Client: What kind of surface does the binder cover on this target?

Consultant: A mostly helical patch with a few loop residues, where acidic side chains lie among aromatic and small ones. The target is an ABC transporter from Bacillaceae, possibly just one domain of it, and the binder is a nanobody. All structures and outcomes here are computed predictions, still to be checked by experiment.

Client: Here is the target sequence: MKPLHEVFHNWQEKLDQDEWYFGHFFEEITTSMTSEEAFQYIPVVIQELVKLRNGFLIGEMVDFLHAVYEVANTTEIHPVLIQEKENLEGIIRKFWDEYSQQAFSEFKKSLRWK

And here is the starting nanobody: QVQLVESGGALVQPGGSLRLSCAASGFSVSRLAMRWYRQAPGKEREWVAGISRRLGSTSYEDSVKGRFTISRDDARNTVYLQMNSLKPEDTAVYYCAAAFLAVSRDPTGYRYWGQGTQVTVSS

Predicted starting complex, target first:
Amino acid sequence: MKPLHEVFHNWQEKLDQDEWYFGHFFEEITTSMTSEEAFQYIPVVIQELVKLRNGFLIGEMVDFLHAVYEVANTTEIHPVLIQEKENLEGIIRKFWDEYSQQAFSEFKKSLRWK
Amino acid sequence: QVQLVESGGALVQPGGSLRLSCAASGFSVSRLAMRWYRQAPGKEREWVAGISRRLGSTSYEDSVKGRFTISRDDARNTVYLQMNSLKPEDTAVYYCAAAFLAVSRDPTGYRYWGQGTQVTVSS
């Protein structure tokens, strides 16, 4: 399984050459996961997400987080989400992007979070 | 949860046109990789067309290129399949499917499916 942070290396060039770049990278990670592995992976996604300083990338990672949650097949709010909630809301507000705001709002609603 | 509802299937003559709709609820369609599949009697379900999440890149199965167009209307939260120059071999139940990240055309990768809409092309 590739390290998640590798998705960001030269991402703009890779995306310009392949509009499916993020989908390919992320699907490769989730395809091999069991529901238990996906739930345990949520902290890995959050640790990368809170480091992001780009609204486009934040939206991509929120969609990835949502997809990992669907593999986990639960509405249980992982403790790391509670712990990092203000950080997540802060970066989404600071690095504003309409898509990312909508994605995070819908993600929270899917878990009945907040 | 995403719910998908197809509509627009009908009986049409060869050479005719139809527009299928796939109305989504629960999530914005722009966040979903959306695909159309079809299943003719006695055949396996096959991929027809797709539109990518966010950027909206489209792709088509070779036998429908130039005749079918997939599109997305974010305001109506709906994906369409415009089908022109219909042929008897297009007769099938058409399904829309969605996933957040699926790039594969393999239908096992899609979590959300509609009930299907029947298209019959017959003189």

How are the variants compared?

Consultant: Each round mutates the parent sequence, meaning the best design so far, and is ranked against it. Mutations are always in the binder, and numbering is sequential along each chain rather than following an antibody scheme.

Client: The first round is A33->V + L101->F. How does it fare?

Consultant: It ranks higher and becomes the parent sequence. In CDR1, A33 has no steady contact, whereas valine reaches target W20. In CDR3, L101 lies against target F26, F64 and A67, and phenylalanine keeps these while adding G23 and D63. Both larger side chains plausibly fill space better, though their contributions cannot be separated.

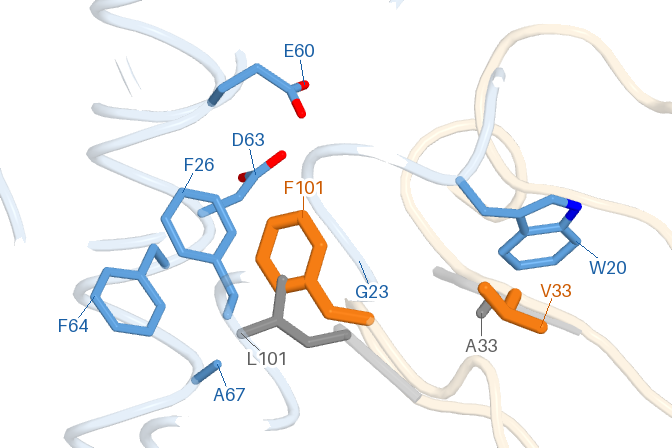
A33->V + L101->F near target W20, F26 and F64, with old side chains gray, new ones orange and target residues blue. The close-ups each come from a single predicted structure, whose polar contacts are dashed; only those that persist from model to model count as bonds in the text.

Client: What about S57->R + V103->N?

Consultant: That pair ranks lower. In CDR2, arginine replaces serine's hydrogen bond to target E19 with a salt bridge. In CDR3, asparagine adds a hydrogen bond to target E27 but gives up valine's packing against W20 and G23. The new polar contacts may not repay the lost nonpolar cover.

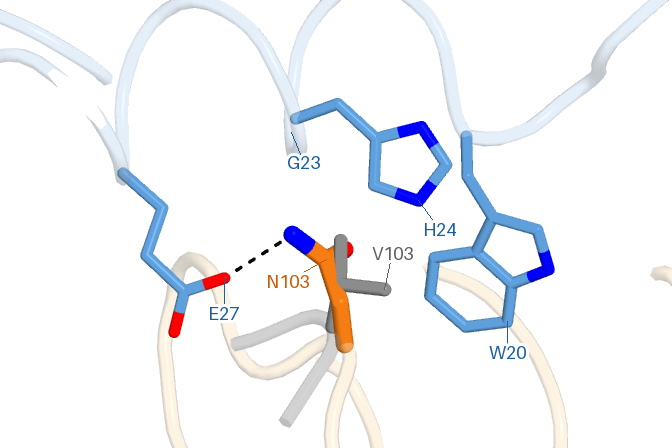
V103->N beside target W20, G23, H24 and E27.

Client: And R111->H?

Consultant: It ranks about the same, so the parent sequence keeps R111. This CDR3 arginine rests on target E70 and hydrogen-bonds to its backbone, while histidine only grazes E70 and V71. The arginine's contacts therefore seem to contribute little.

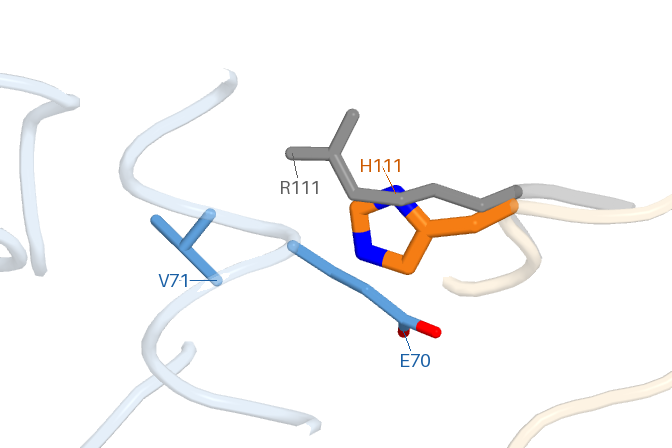
R111->H beside target E70 and V71.

Client: How does F27->N + F101->A do?

Consultant: It ranks far lower. Binder F27, in CDR1, lies against target H66 and E106, which asparagine scarcely reaches. Alanine at 101 loses the ring's broad contact, including target F26 and F64. Emptying that hydrophobic site is a likely cost, but either mutation could contribute.

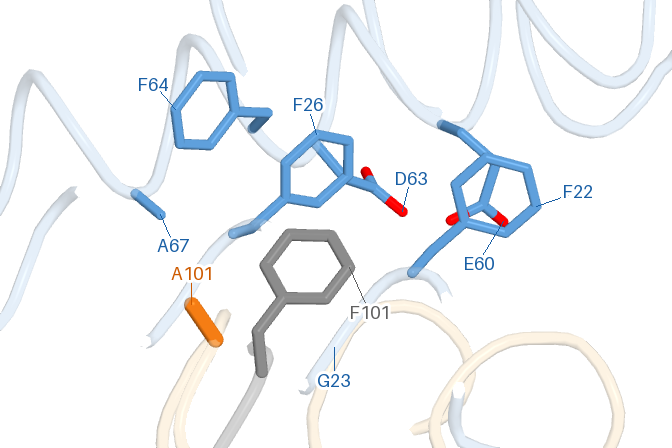
F101->A among target G23, F26, F64 and A67.

Client: What happens with R31->Y + S57->R?

Consultant: The design falls far lower in the ranking. In the parent sequence, R31 in CDR1 forms a salt bridge with target D63 and lies along Y99, Q102 and A103, while binder S57 hydrogen-bonds to target E19. The variant cannot be placed reliably on the target, so its contacts are unknown. Losing the positive charge beside D63 is one possible cause.

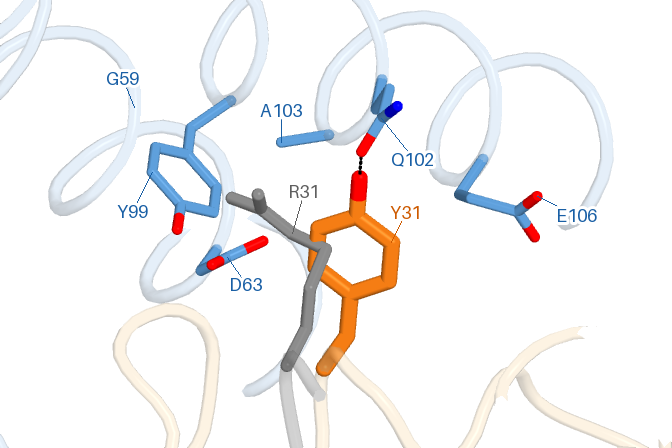
R31->Y with target D63, Y99, Q102 and E106.

Client: And S52->Q + R54->F?

Consultant: This CDR2 pair also ranks far lower. Glutamine stays against target W20 but loses serine's hydrogen bond to E19. Phenylalanine keeps arginine's contact with target Y99 but loses F56. It also removes a positive charge near acidic target residues, which may add to the damage.

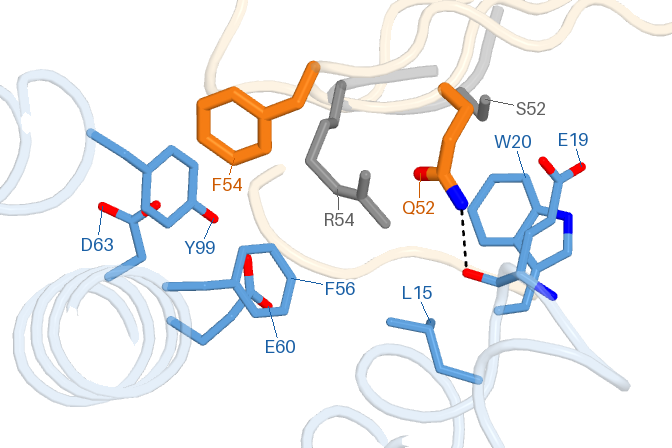
S52->Q + R54->F near target E19, W20, F56 and Y99.

Client: What does S30->I do?

Consultant: It ranks higher and is carried forward. Serine at this CDR1 position has no stable partner, while isoleucine settles against target Y99, whose ring offers a suitable surface for a nonpolar side chain. Binder R31 also gains a hydrogen bond to target H66, and binder R54 gains one to the backbone of target F56, so some benefit may be indirect.

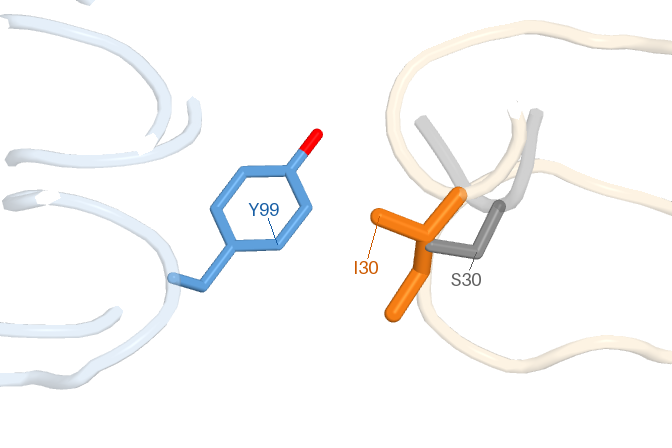
S30->I beside target Y99.

Client: How about R31->H + F100->L?

Consultant: Against the updated parent sequence, it ranks far lower. Histidine hydrogen-bonds to target D63 and Y99, but arginine's salt bridges to D63 and E106 disappear. In CDR3, leucine retains phenylalanine's contacts with target H66, A67 and E70 but loses D63. A shorter, mostly neutral histidine probably suits the acidic site poorly, though leucine may share the blame.

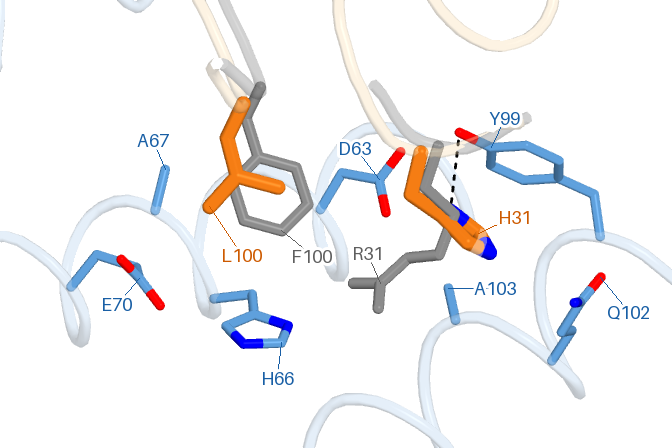
R31->H + F100->L near target D63, H66, E70 and Y99.

Client: What comes of R31->S + R54->D?

Consultant: A far lower rank, with no dependable model of the complex. In the parent sequence, R31 pairs with target D63 and E106, and binder R54 with target E60 and D97. Serine removes one positive charge and aspartate reverses the other, so lost attraction and added repulsion are a reasonable inference.

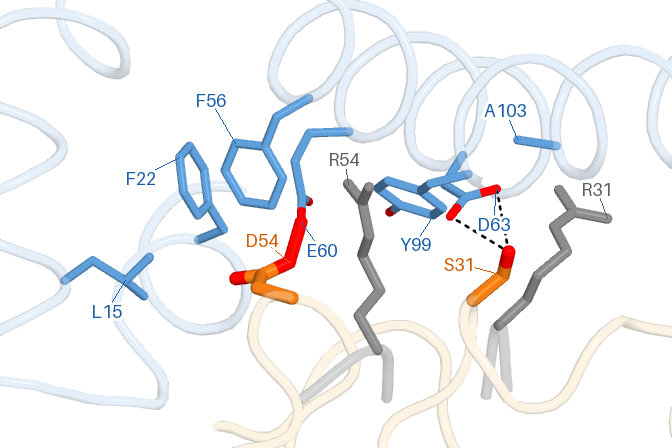
R31->S + R54->D with target F56, E60, D63 and Y99.

Client: And R31->Q + R53->H?

Consultant: Again the variant ranks far lower. Binder R53, in CDR2, normally forms salt bridges with target E60 and D63, sharing the latter with binder R31. The variant's position is too uncertain to describe new contacts. Both replacements can hydrogen-bond, but neither carries arginine's full charge, which this acidic cluster appears to favor.

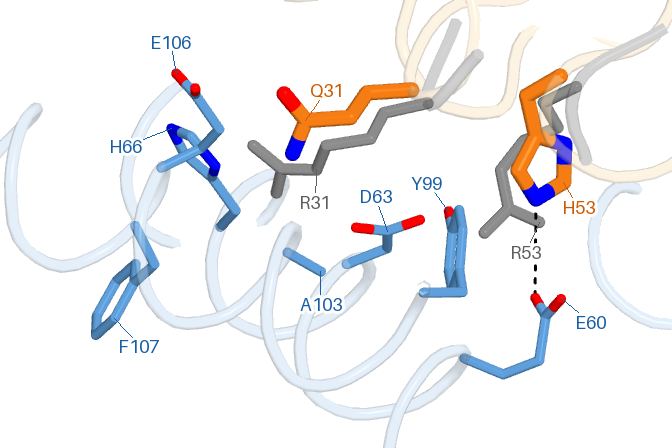
R31->Q + R53->H with target E60, D63, Y99 and E106.

Client: What about R54->L alone?

Consultant: It ranks lower. Leucine still touches target Y99, but the salt bridges to E60 and D97 go, as do the packing and backbone hydrogen bond at F56. Binder I30 also loses its contact with target Y99. This isolated mutation suggests that nonpolar bulk cannot replace arginine's reach and charge here.

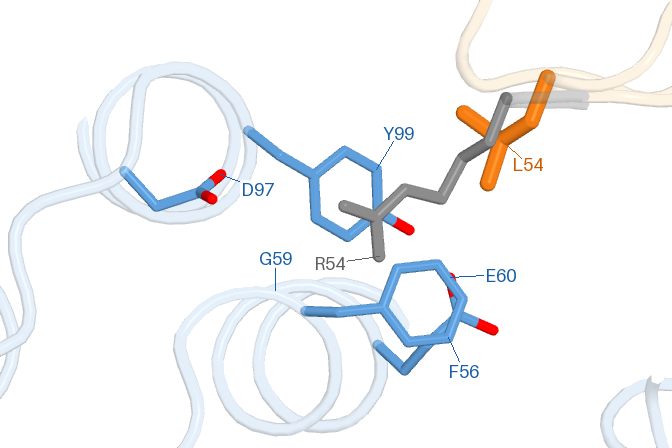
R54->L among target F56, E60, D97 and Y99.

Client: Where does F101->H land?

Consultant: Roughly level with the parent sequence, which keeps F101. Histidine covers target G23, F26, D63 and F64 as phenylalanine does, missing only A67. A flat ring seems to fit this site even when it is more polar.

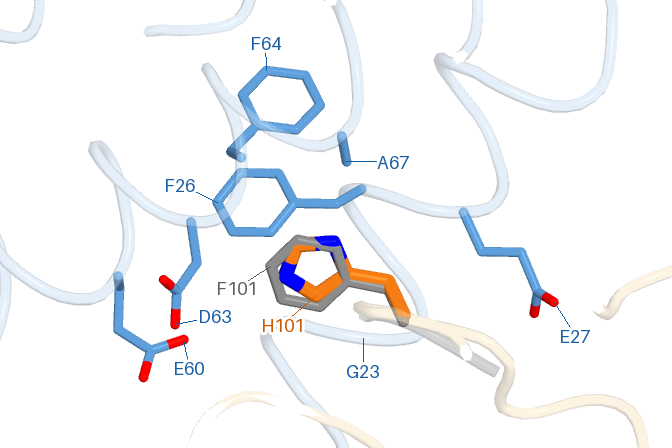
F101->H among target G23, F26, D63 and F64.

Client: And F100->L + F101->R?

Consultant: Together they rank far lower. Leucine holds on to target H66 and A67 but loses D63 and E70. Arginine hydrogen-bonds to target T30 and still touches A67, but leaves the site formed by G23, F26, D63 and F64. The new bond apparently cannot make up for losing the two neighboring rings.

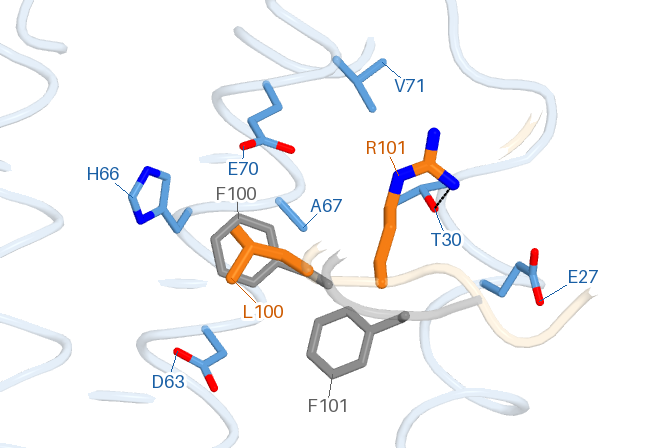
F100->L + F101->R near target T30, D63, H66 and A67.

Client: How does I30->S + R54->Y compare?

Consultant: It ranks far lower. Returning to serine removes the contact between binder position 30 and target Y99. Tyrosine at 54 lies against target F56, E60 and Y99 and hydrogen-bonds to E60, but cannot form arginine's salt bridges. Serine is already the poorer choice at 30, so tyrosine's share of the drop is unclear.

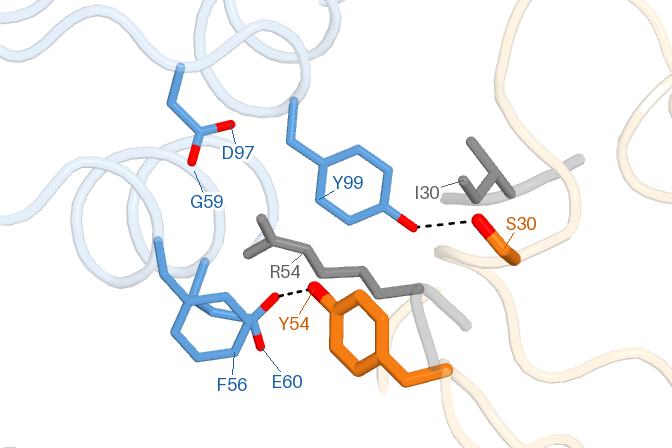
I30->S + R54->Y near target F56, E60, D97 and Y99.

Client: What about I30->L + F100->Y?

Consultant: This round ranks far lower too. Leucine only brushes target Y99, where isoleucine sits snugly. Tyrosine keeps phenylalanine's contacts and adds a hydrogen bond to target H66. However, binder F27 loses H66, and binder S28 loses hydrogen bonds to target Q102 and E106. Altered branching or the extra hydroxyl may displace CDR1, so even conservative mutations can be costly.

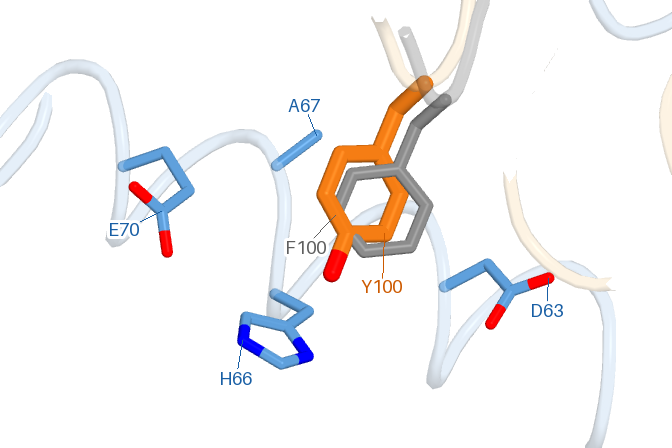
F100->Y beside target D63, H66, A67 and E70.

Client: And F27->R + Y110->M?

Consultant: The pair ranks higher, and both mutations enter the parent sequence. Arginine keeps phenylalanine's packing against target H66, adding a hydrogen bond to it and a salt bridge to E70. Binder position 110, in CDR3, has no steady target contact before or after. The contacts point toward another useful charge pair, but an effect of methionine cannot be excluded.

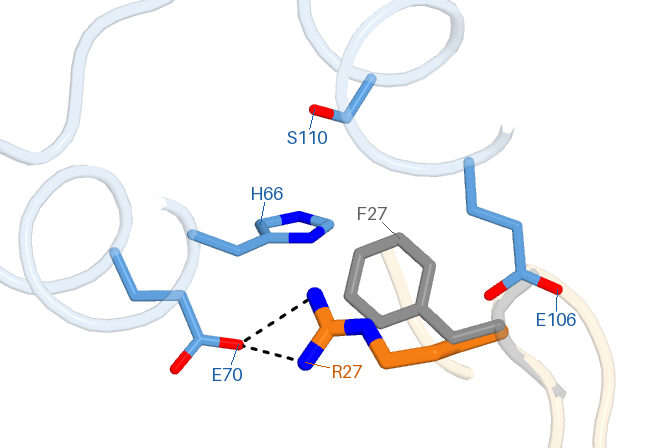
F27->R near target H66, E70 and E106.

Client: What happens with I30->S + A102->S?

Consultant: It ranks far lower. Binder position 30 again loses target Y99, while position 102, in CDR3, only skims target W20 and E27 with either side chain. Binder R27 also switches its salt bridge from target E70 to D63 and E106. Lost isoleucine packing and a rearranged CDR1 may explain the drop, though the serine at 102 could contribute.

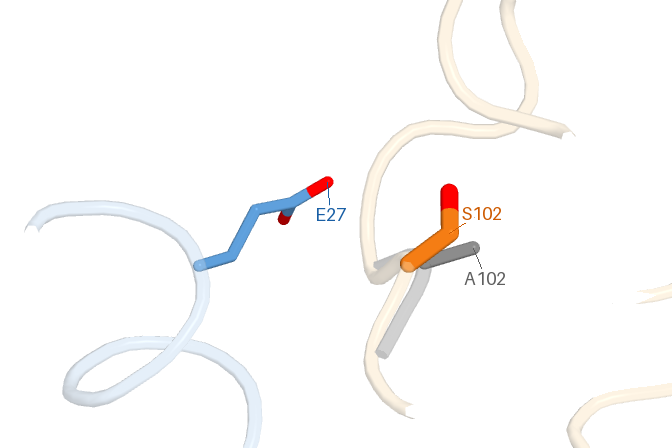
A102->S beside target E27.

Client: And F100->R + V103->A?

Consultant: That variant ranks lower. Arginine forms salt bridges with target D63 and E70 and stays against H66 and A67, but alanine loses most of valine's contact with W20, G23, H24 and E27. Binder R27 also loses target H66, and binder F101 loses target F64. Extra charge pairs apparently fail to offset the lost packing.

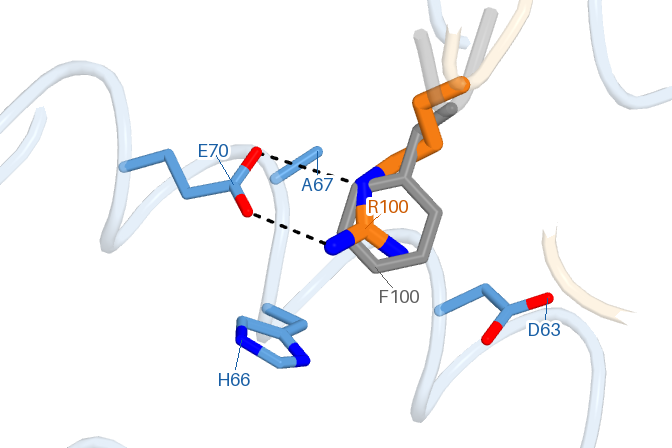
F100->R beside target D63, H66, A67 and E70.

Client: Which design is best overall?

Consultant: The one carrying F27->R + S30->I + A33->V + L101->F + Y110->M. It ranks far higher than the start, and its interface is predicted with confidence.

Its sequence is: QVQLVESGGALVQPGGSLRLSCAASGRSVIRLVMRWYRQAPGKEREWVAGISRRLGSTSYEDSVKGRFTISRDDARNTVYLQMNSLKPEDTAVYYCAAAFFAVSRDPTGMRYWGQGTQVTVSS

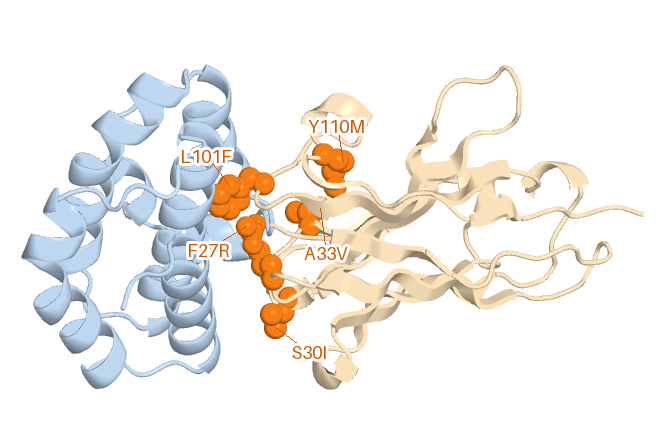
The whole final complex, with the target pale blue, the binder pale orange and side chains that differ from the start as orange spheres.

Client: So what does this target want from a binder?

Consultant: The predictions favor arginines facing its acidic residues: binder R31 toward target D63 and E106, binder R53 toward target E60 and D63, binder R54 toward target E60 and D97, and binder R27 toward target E70. Only R54 among these is changed alone, so the case for the others rests on paired mutations and contacts.

They also favor close nonpolar packing. That means isoleucine at binder position 30 against target Y99, valines at binder 33 and 103 against target W20, and phenylalanine at binder 100 along target H66 and A67. Binder 101 prefers a flat ring against target F26 and F64, with histidine doing about as well as phenylalanine. The best design keeps small serines at 28, 52 and 57, while position 111 tolerates histidine.

The predictions argue against neutralizing or reversing the central arginines, shrinking the side chains at 30, 101 or 103, and accepting a new hydrogen bond or salt bridge at the expense of existing packing.